User: The target is NAD(P)H-quinone oxidoreductase subunit I: MSKIIIDKDRCKGCGLCIEVCPKKVLFFDNDSVNVLGYHPVAAKEGCIACGFCATMCPDVVFTIYREEKGGK

The starting nanobody, numbered sequentially like the target, is: QVQLVESGGGVVQPGRSLRLSCAASGFTSKYAMEGWYRQAPGKQRELVASIMDFVGRINYADSVKGRFTISRDNSKNTMYLQMNSLKPEDTAVYYCAKIMVDEDYNPYDYWGQGTQVTVSS

A model of the two together, with the target as the first chain:
């Protein structure tokens, strides 16, 4: 099971994660402002747990859980 | 089928340098991340450095910034990790890895067998 956890309070709105997401599930939540004063990133359905966003993020916003594809 | 072949590990004294190589063979994908991970005894595996070709970006763990350099030679399909100013804390098994997302958006992870780096006086 793929799982993505977003720490919105760390997000500075740089957009690097959005750029690297193959499924384009990441976007800025323009209806909210985090404690740093930025519109944080949010995710919609469809994450494949590739981990690219976590690799790119300079502010440690993402935690990705994935299982090995042995069971499907 | 992707194969990753690591080389360059060994035993060195603190302050010395090593260069790891990871030769890749097999097919590739538009979306790929290549990188080096390490795992020390009793610790969790951690990302050391990574390259994402499709955006042209490189990342480093804070513990290695300024000492380690990742690079890639596209003509040889080989990734390198230059490790300078080695410390005993850098002692670990180093793995090269490649994460690809195929045209059907399935992620695949490929790992090398690992190469031991030991920094000891």
């Amino acid at each position: 099971m793929s799982k993505i956890i977003i720490d919105k309070d760390r997000c500075k709105g740089c957009g690097l994660c959005i750029e690297v997401c193959p499924k384009k599930v990441l976007f800025f939540d323009n209806d909210s402002v985090n404690v740093l004063g930025y519109h944080p990133v949010a995710a919609k359905e469809g994450c494949i747990a590739c981990g690219f966003c976590a690799t790119m993020c300079p502010d440690v916003v993402f935690t990705i859980y994935r299982e090995e594809k042995g069971g499907k | 089928q992707v194969q990753l072949v690591e080389s360059g590990g060994g035993v060195v004294q603190p302050g010395r340098s090593l260069r790891l190589s990871c030769a890749a063979s097999g097919f590739t994908s538009k979306y790929a991340m290549e990188g080096w991970y390490r795992q020390a005894p009793g610790k969790q595996r951690e990302l050391v450095a990574s390259i994402m070709d499709f955006v042209g970006r490189i990342n480093y763990a804070d513990s290695v910034k300024g000492r380690f350099t990742i690079s890639r030679d596209n003509s040889k399909n080989t990734m390198y990790l230059q490790m300078n100013s080695l410390k005993p804390e850098d002692t670990a098994v180093y793995y090269c890895a490649k994460i690809m997302v195929d045209e059907d958006y399935n992620p695949y992870d490929y790992w090398g067998q690992g190469t031991q780096v030991t920094v000891s006086s």

Advisor: Every structure and binding outcome here comes from a computed prediction, not a measurement.

User: Would the nanobody be expected to bind less well with the substitutions Tyr31 to Phe, Val55 to Tyr, Arg57 to Phe and Asp109 to Gln?

Advisor: Tyr31 touches target Pro22 and Phe52, Val55 meets target Val20, Arg57 meets target Leu16 and Met56, and Asp109 forms a salt bridge with target Arg66. Yes, weaker binding is predicted. No reliable pose emerges; losing the salt bridge may contribute, but no substitution is isolated.

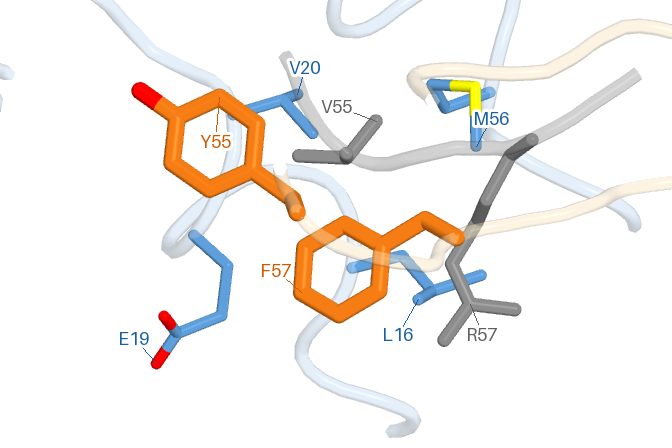
Arg57 to Phe and Val55 to Tyr near target Leu16, Val20 and Met56, with old side chains gray, new ones orange and target residues blue. These views use one predicted model apiece and draw its polar contacts as dashes; a bond that most other predictions lack is treated as absent in the text.

User: Can a variant with Met33 to Arg, Met52 to Ile, Pro107 to Val and Tyr108 to Trp out-bind the parent sequence?

Advisor: Met33 touches target Phe52; Met52 covers target Val20, Phe52, Thr55 and Met56; Pro107 meets target Ile48 and Cys50; Tyr108 has no steady partner. Yes, the variant is predicted to bind better, and it becomes the parent sequence.

Arg33 adds a hydrogen bond to target Thr55, Ile52 keeps the same partners, and Val107 also reaches target Arg66. Trp108 lies along Lys69, Gly70 and Gly71 in the target's tail, while binder Asp109 gains a backbone hydrogen bond to Lys69. Engaging the tail plausibly helps, though the substitutions share the credit.

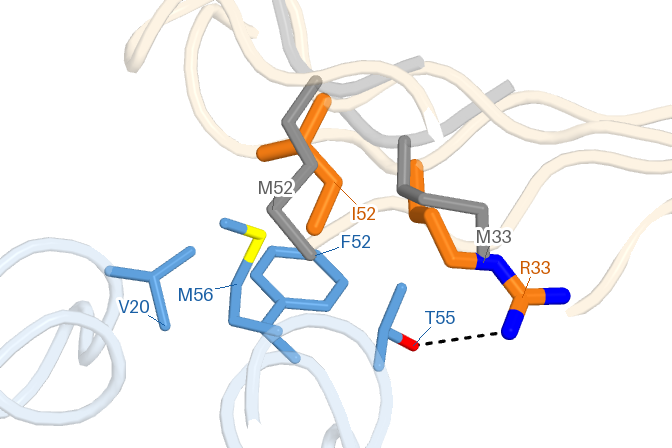
Met52 to Ile and Met33 to Arg beside target Val20, Phe52, Thr55 and Met56.

User: How would Trp108 to Tyr alone change the interaction?

Advisor: Trp108, in CDR3, rests on target Lys69 through Gly71. Reverting it is predicted to weaken binding. Tyrosine finds no steady contact, and binder Asp109 loses its hydrogen bonds to target Lys69. The broader indole probably holds this glycine-rich backbone better.

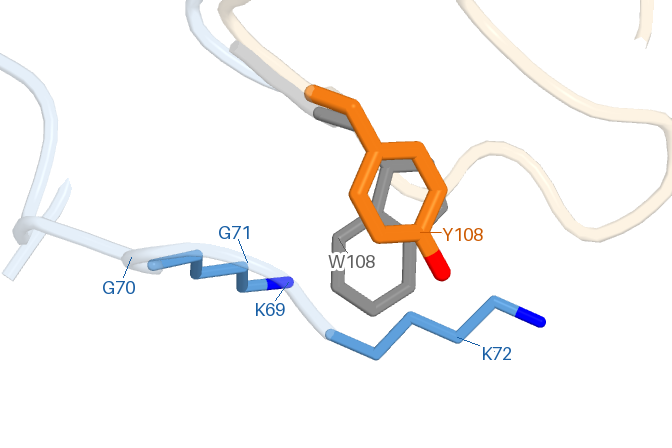
Trp108 to Tyr beside target Lys69 through Lys72.

User: Would a variant with Tyr31 to Ala, Ile52 to Val, Arg57 to Tyr and Val107 to Leu be expected to bind less well?

Advisor: Tyr31 touches target Pro22, Ile52 the helical patch around target Phe52, Arg57 target Met56, and Val107 target Ile48, Cys50 and Arg66. Yes, much weaker binding is expected. The variant cannot be placed confidently; shrinking two contact residues may cost packing.

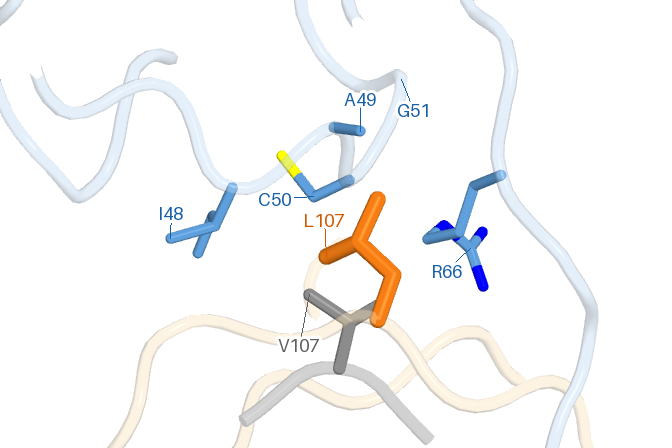
Val107 to Leu, laid onto the parent's pose, near target Ile48, Cys50 and Arg66.

User: Can Phe54 to Met beat the parent sequence?

Advisor: Phe54, in CDR2, sits against target Val20 and Phe52. No, the variant is predicted to fall far short, with no dependable pose. This hydrophobic patch may need a rigid ring rather than a flexible chain.

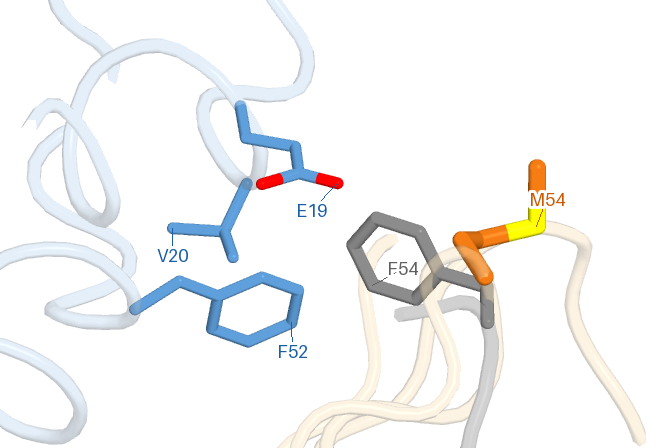
Phe54 to Met beside target Glu19, Val20 and Phe52.

User: What would Tyr31 to Arg, Ser50 to Lys, Val55 to Ile and Tyr110 to Pro do?

Advisor: Tyr31 meets target Pro22, Ser50 grazes target Thr55, Val55 meets target Val20, and Tyr110 touches target Gly70 and Gly71. Predicted binding would weaken greatly. The placement is uncertain, but proline could distort CDR3, and the added charges may fit poorly.

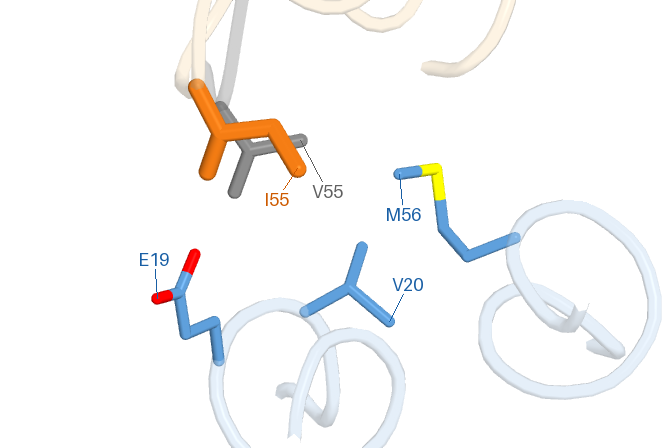
Val55 to Ile near target Glu19, Val20 and Met56.

User: Would Phe27 to Trp be expected to weaken binding?

Advisor: Phe27, in CDR1, touches the target's last residue, Lys72. No; better binding is predicted, and this variant becomes the parent sequence. Trp27 keeps that contact and hydrogen-bonds to the Lys72 backbone, probably through the ring NH that phenylalanine lacks.

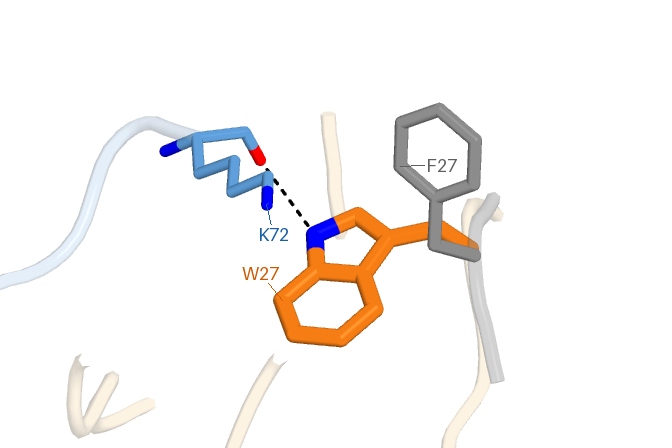
Phe27 to Trp beside target Lys72.

User: Can Ala32 to His out-bind the parent sequence?

Advisor: Ala32 only brushes target Phe52. No, the prediction is roughly a tie, so alanine stays. Histidine makes equally marginal contact, which may explain why, although binder Gln1 gains a backbone hydrogen bond with target Lys72.

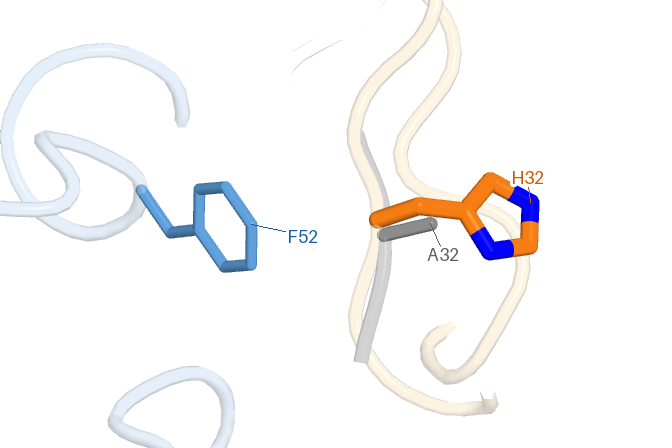
Ala32 to His near target Phe52.

User: How would Ala32 to Val, Asn59 to Tyr, Ile99 to Ser and Val101 to Leu affect binding?

Advisor: Ala32 grazes target Phe52, Ile99 presses against it, Val101 touches it and target Ile48, and Asn59 hydrogen-bonds to the target's Thr55 backbone. Modelled binding drops sharply, leaving no trustworthy pose. Serine may strip hydrophobic cover from Phe52, though any of the four could matter.

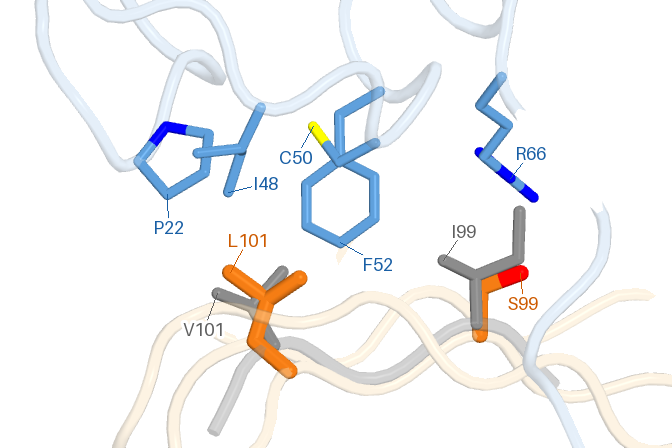
Val101 to Leu and Ile99 to Ser near target Ile48, Cys50 and Phe52.

User: Would one anticipate a loss from Ala32 to Asp, Arg33 to Met, Ile52 to Met and Trp108 to Tyr?

Advisor: The first three lie around target Phe52, while Trp108 now touches target Lys69, Gly70 and Lys72. Yes, weaker binding is predicted. The first three keep their partners, but Tyr108 retains only Lys72, and binder Trp27 loses its hydrogen bond. A looser hold on the tail fits the earlier Trp108 reversion.

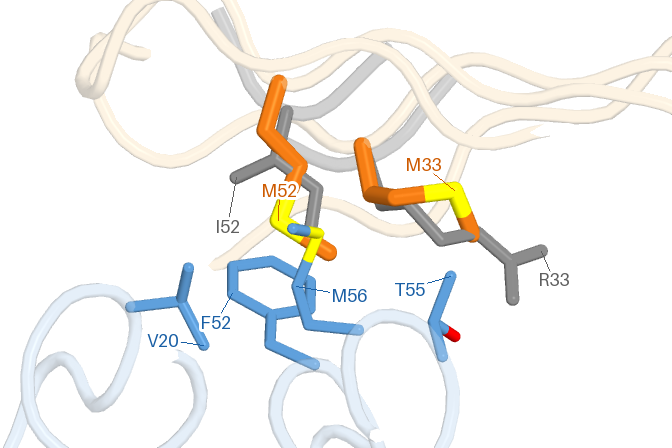
Ile52 to Met and Arg33 to Met beside target Val20, Phe52, Thr55 and Met56.

User: Can Arg33 to Phe surpass the parent sequence?

Advisor: Arg33, in CDR1, lies against target Phe52 and Thr55. No, the variant's predicted binding is far weaker. Phenylalanine touches both, but binder Ile52 loses target Thr55, and Trp27 loses target Lys72. The rigid ring may shift how the nanobody sits.

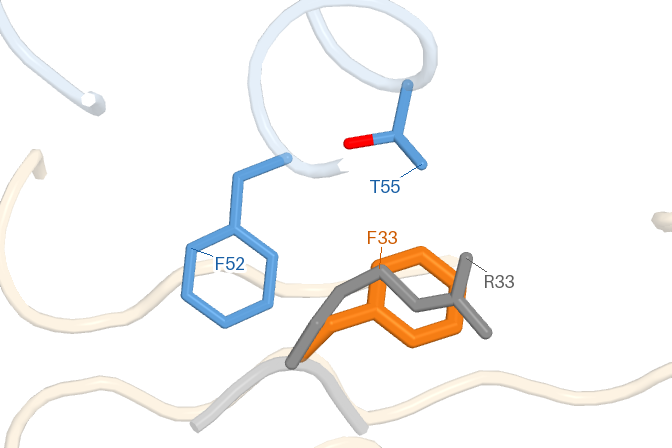
Arg33 to Phe beside target Phe52 and Thr55.

User: How would Val107 to Pro change the interaction?

Advisor: Val107, in CDR3, contacts target Ile48, Cys50 and Arg66. Predicted binding likely wouldn't change, so valine stays. Proline loses Ile48 but keeps the others, suggesting that either compact residue suffices.

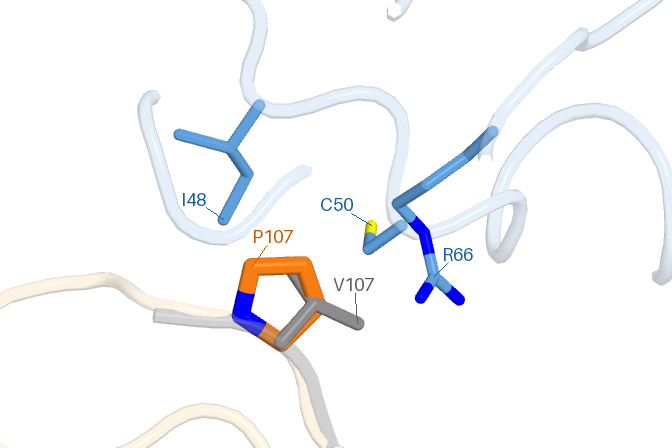
Val107 to Pro beside target Ile48, Cys50 and Arg66.

User: Would Val107 to Ile be expected to bind less well?

Advisor: Valine has those same three partners. Yes, far weaker binding is predicted, without a credible pose. Since proline is tolerated and the variant containing leucine also fares badly, space here is probably tight.

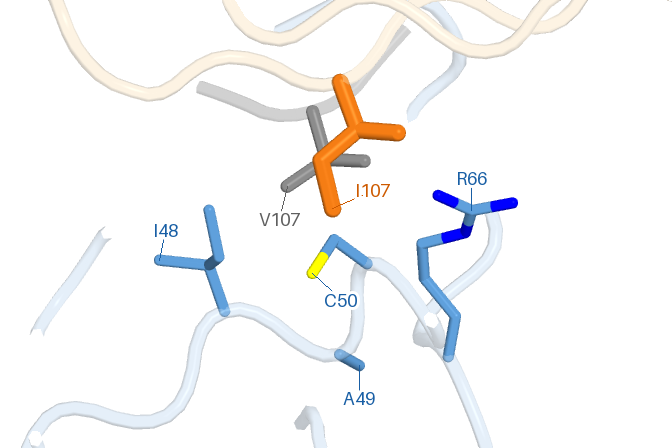
Val107 to Ile near target Ile48, Ala49, Cys50 and Arg66.

User: Can Trp27 to Phe, Ile99 to Gln, Glu103 to Asp and Trp108 to Tyr out-bind the parent sequence?

Advisor: Both tryptophans hold the target's tail, Ile99 touches target Phe52, and Glu103 has no stable contact. No, the variant falls far short in the predictions. Its contacts are unresolved, but it removes two individually favored tryptophans, which probably contributes.

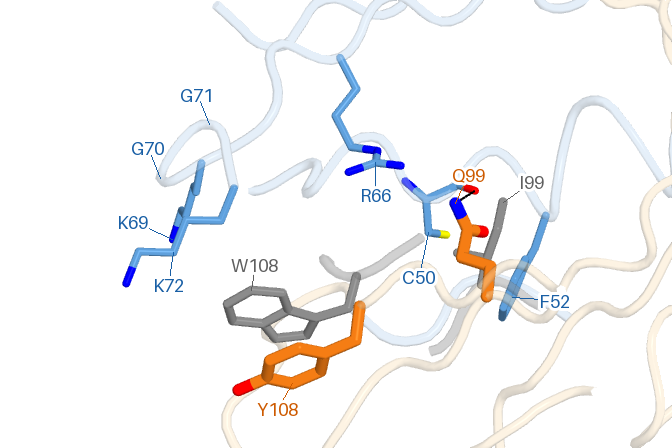
Ile99 to Gln and Trp108 to Tyr near target Phe52 and Lys69 through Lys72.

User: What would Asn59 to Asp do to the interaction?

Advisor: Asn59, in CDR2, hydrogen-bonds to the target's Thr55 backbone. The substitution is predicted to strengthen binding and joins the parent sequence. Aspartate only grazes Thr55, so local contacts don't explain the gain. Elsewhere, binder Gln1 and Val2 engage target Lys72 and Val55 reaches target Met56, while Ile52 loses Met56 and Arg57 loses a salt bridge to target Glu19.

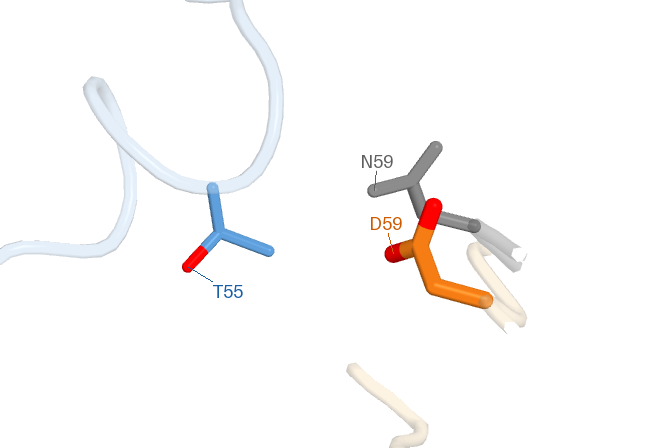
Asn59 to Asp beside target Thr55.

User: Would a variant with Ala32 to Trp, Asp59 to Lys, Ile99 to Glu and Trp108 to Gln be expected to bind less well than the parent sequence?

Advisor: Ala32 and Asp59 skim target Phe52 and Thr55 respectively, Ile99 contacts Phe52, and Trp108 lines the tail. Yes, much weaker binding is expected, with no convincing pose. Putting a charge against Phe52 and removing the indole at 108 are plausible causes.

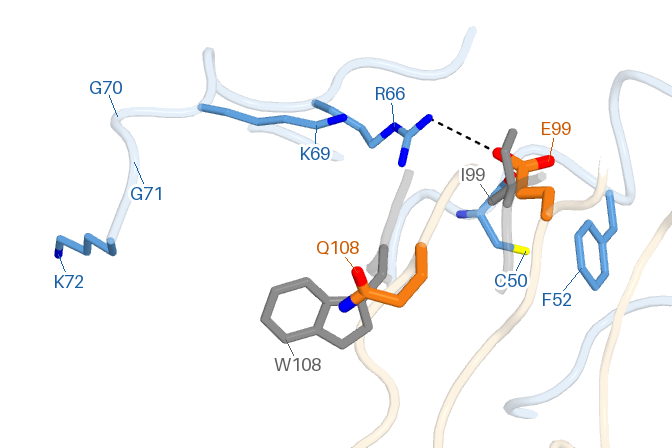
Ile99 to Glu and Trp108 to Gln near target Phe52 and Lys69 through Lys72.

User: Which design is best overall, and what does this target want?

Advisor: The best carries Phe27 to Trp, Met33 to Arg, Met52 to Ile, Asn59 to Asp, Pro107 to Val and Tyr108 to Trp. Its interface is confidently modelled, and it is predicted to bind far better than the start: QVQLVESGGGVVQPGRSLRLSCAASGWTSKYAREGWYRQAPGKQRELVASIIDFVGRIDYADSVKGRFTISRDNSKNTMYLQMNSLKPEDTAVYYCAKIMVDEDYNVWDYWGQGTQVTVSS

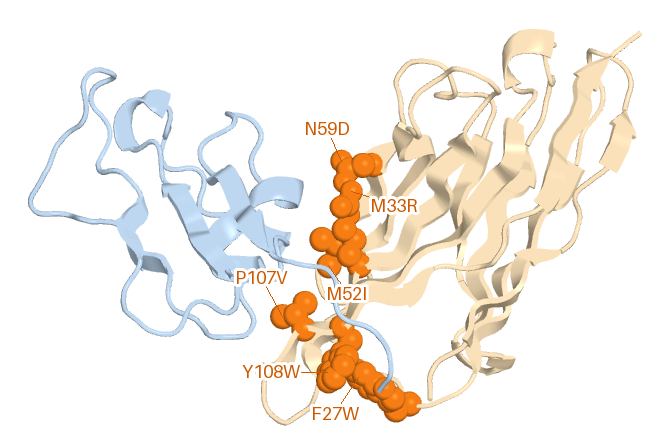
The whole final complex, with the target pale blue, the binder pale orange and side chains that differ from the start as orange spheres.

The predictions favor hydrophobic cover over the target's Val20 and Phe52 patch from binder Ile52, Ile99, Val101 and an aromatic Phe54, with Arg33 hydrogen-bonding to target Thr55. They favor tryptophans at binder positions 27 and 108 to hold the target's tail, and compact valine or proline at 107. Binder Asp109 pairs with target Arg66, though it is never varied alone, and aspartate is preferred to asparagine at 59 for unclear reasons.

They disfavor phenylalanine at binder position 33, methionine at 54, extra bulk at 107 and tyrosine at 108. Polar residues at 99 also look unfavorable, although that evidence comes only from combined substitutions.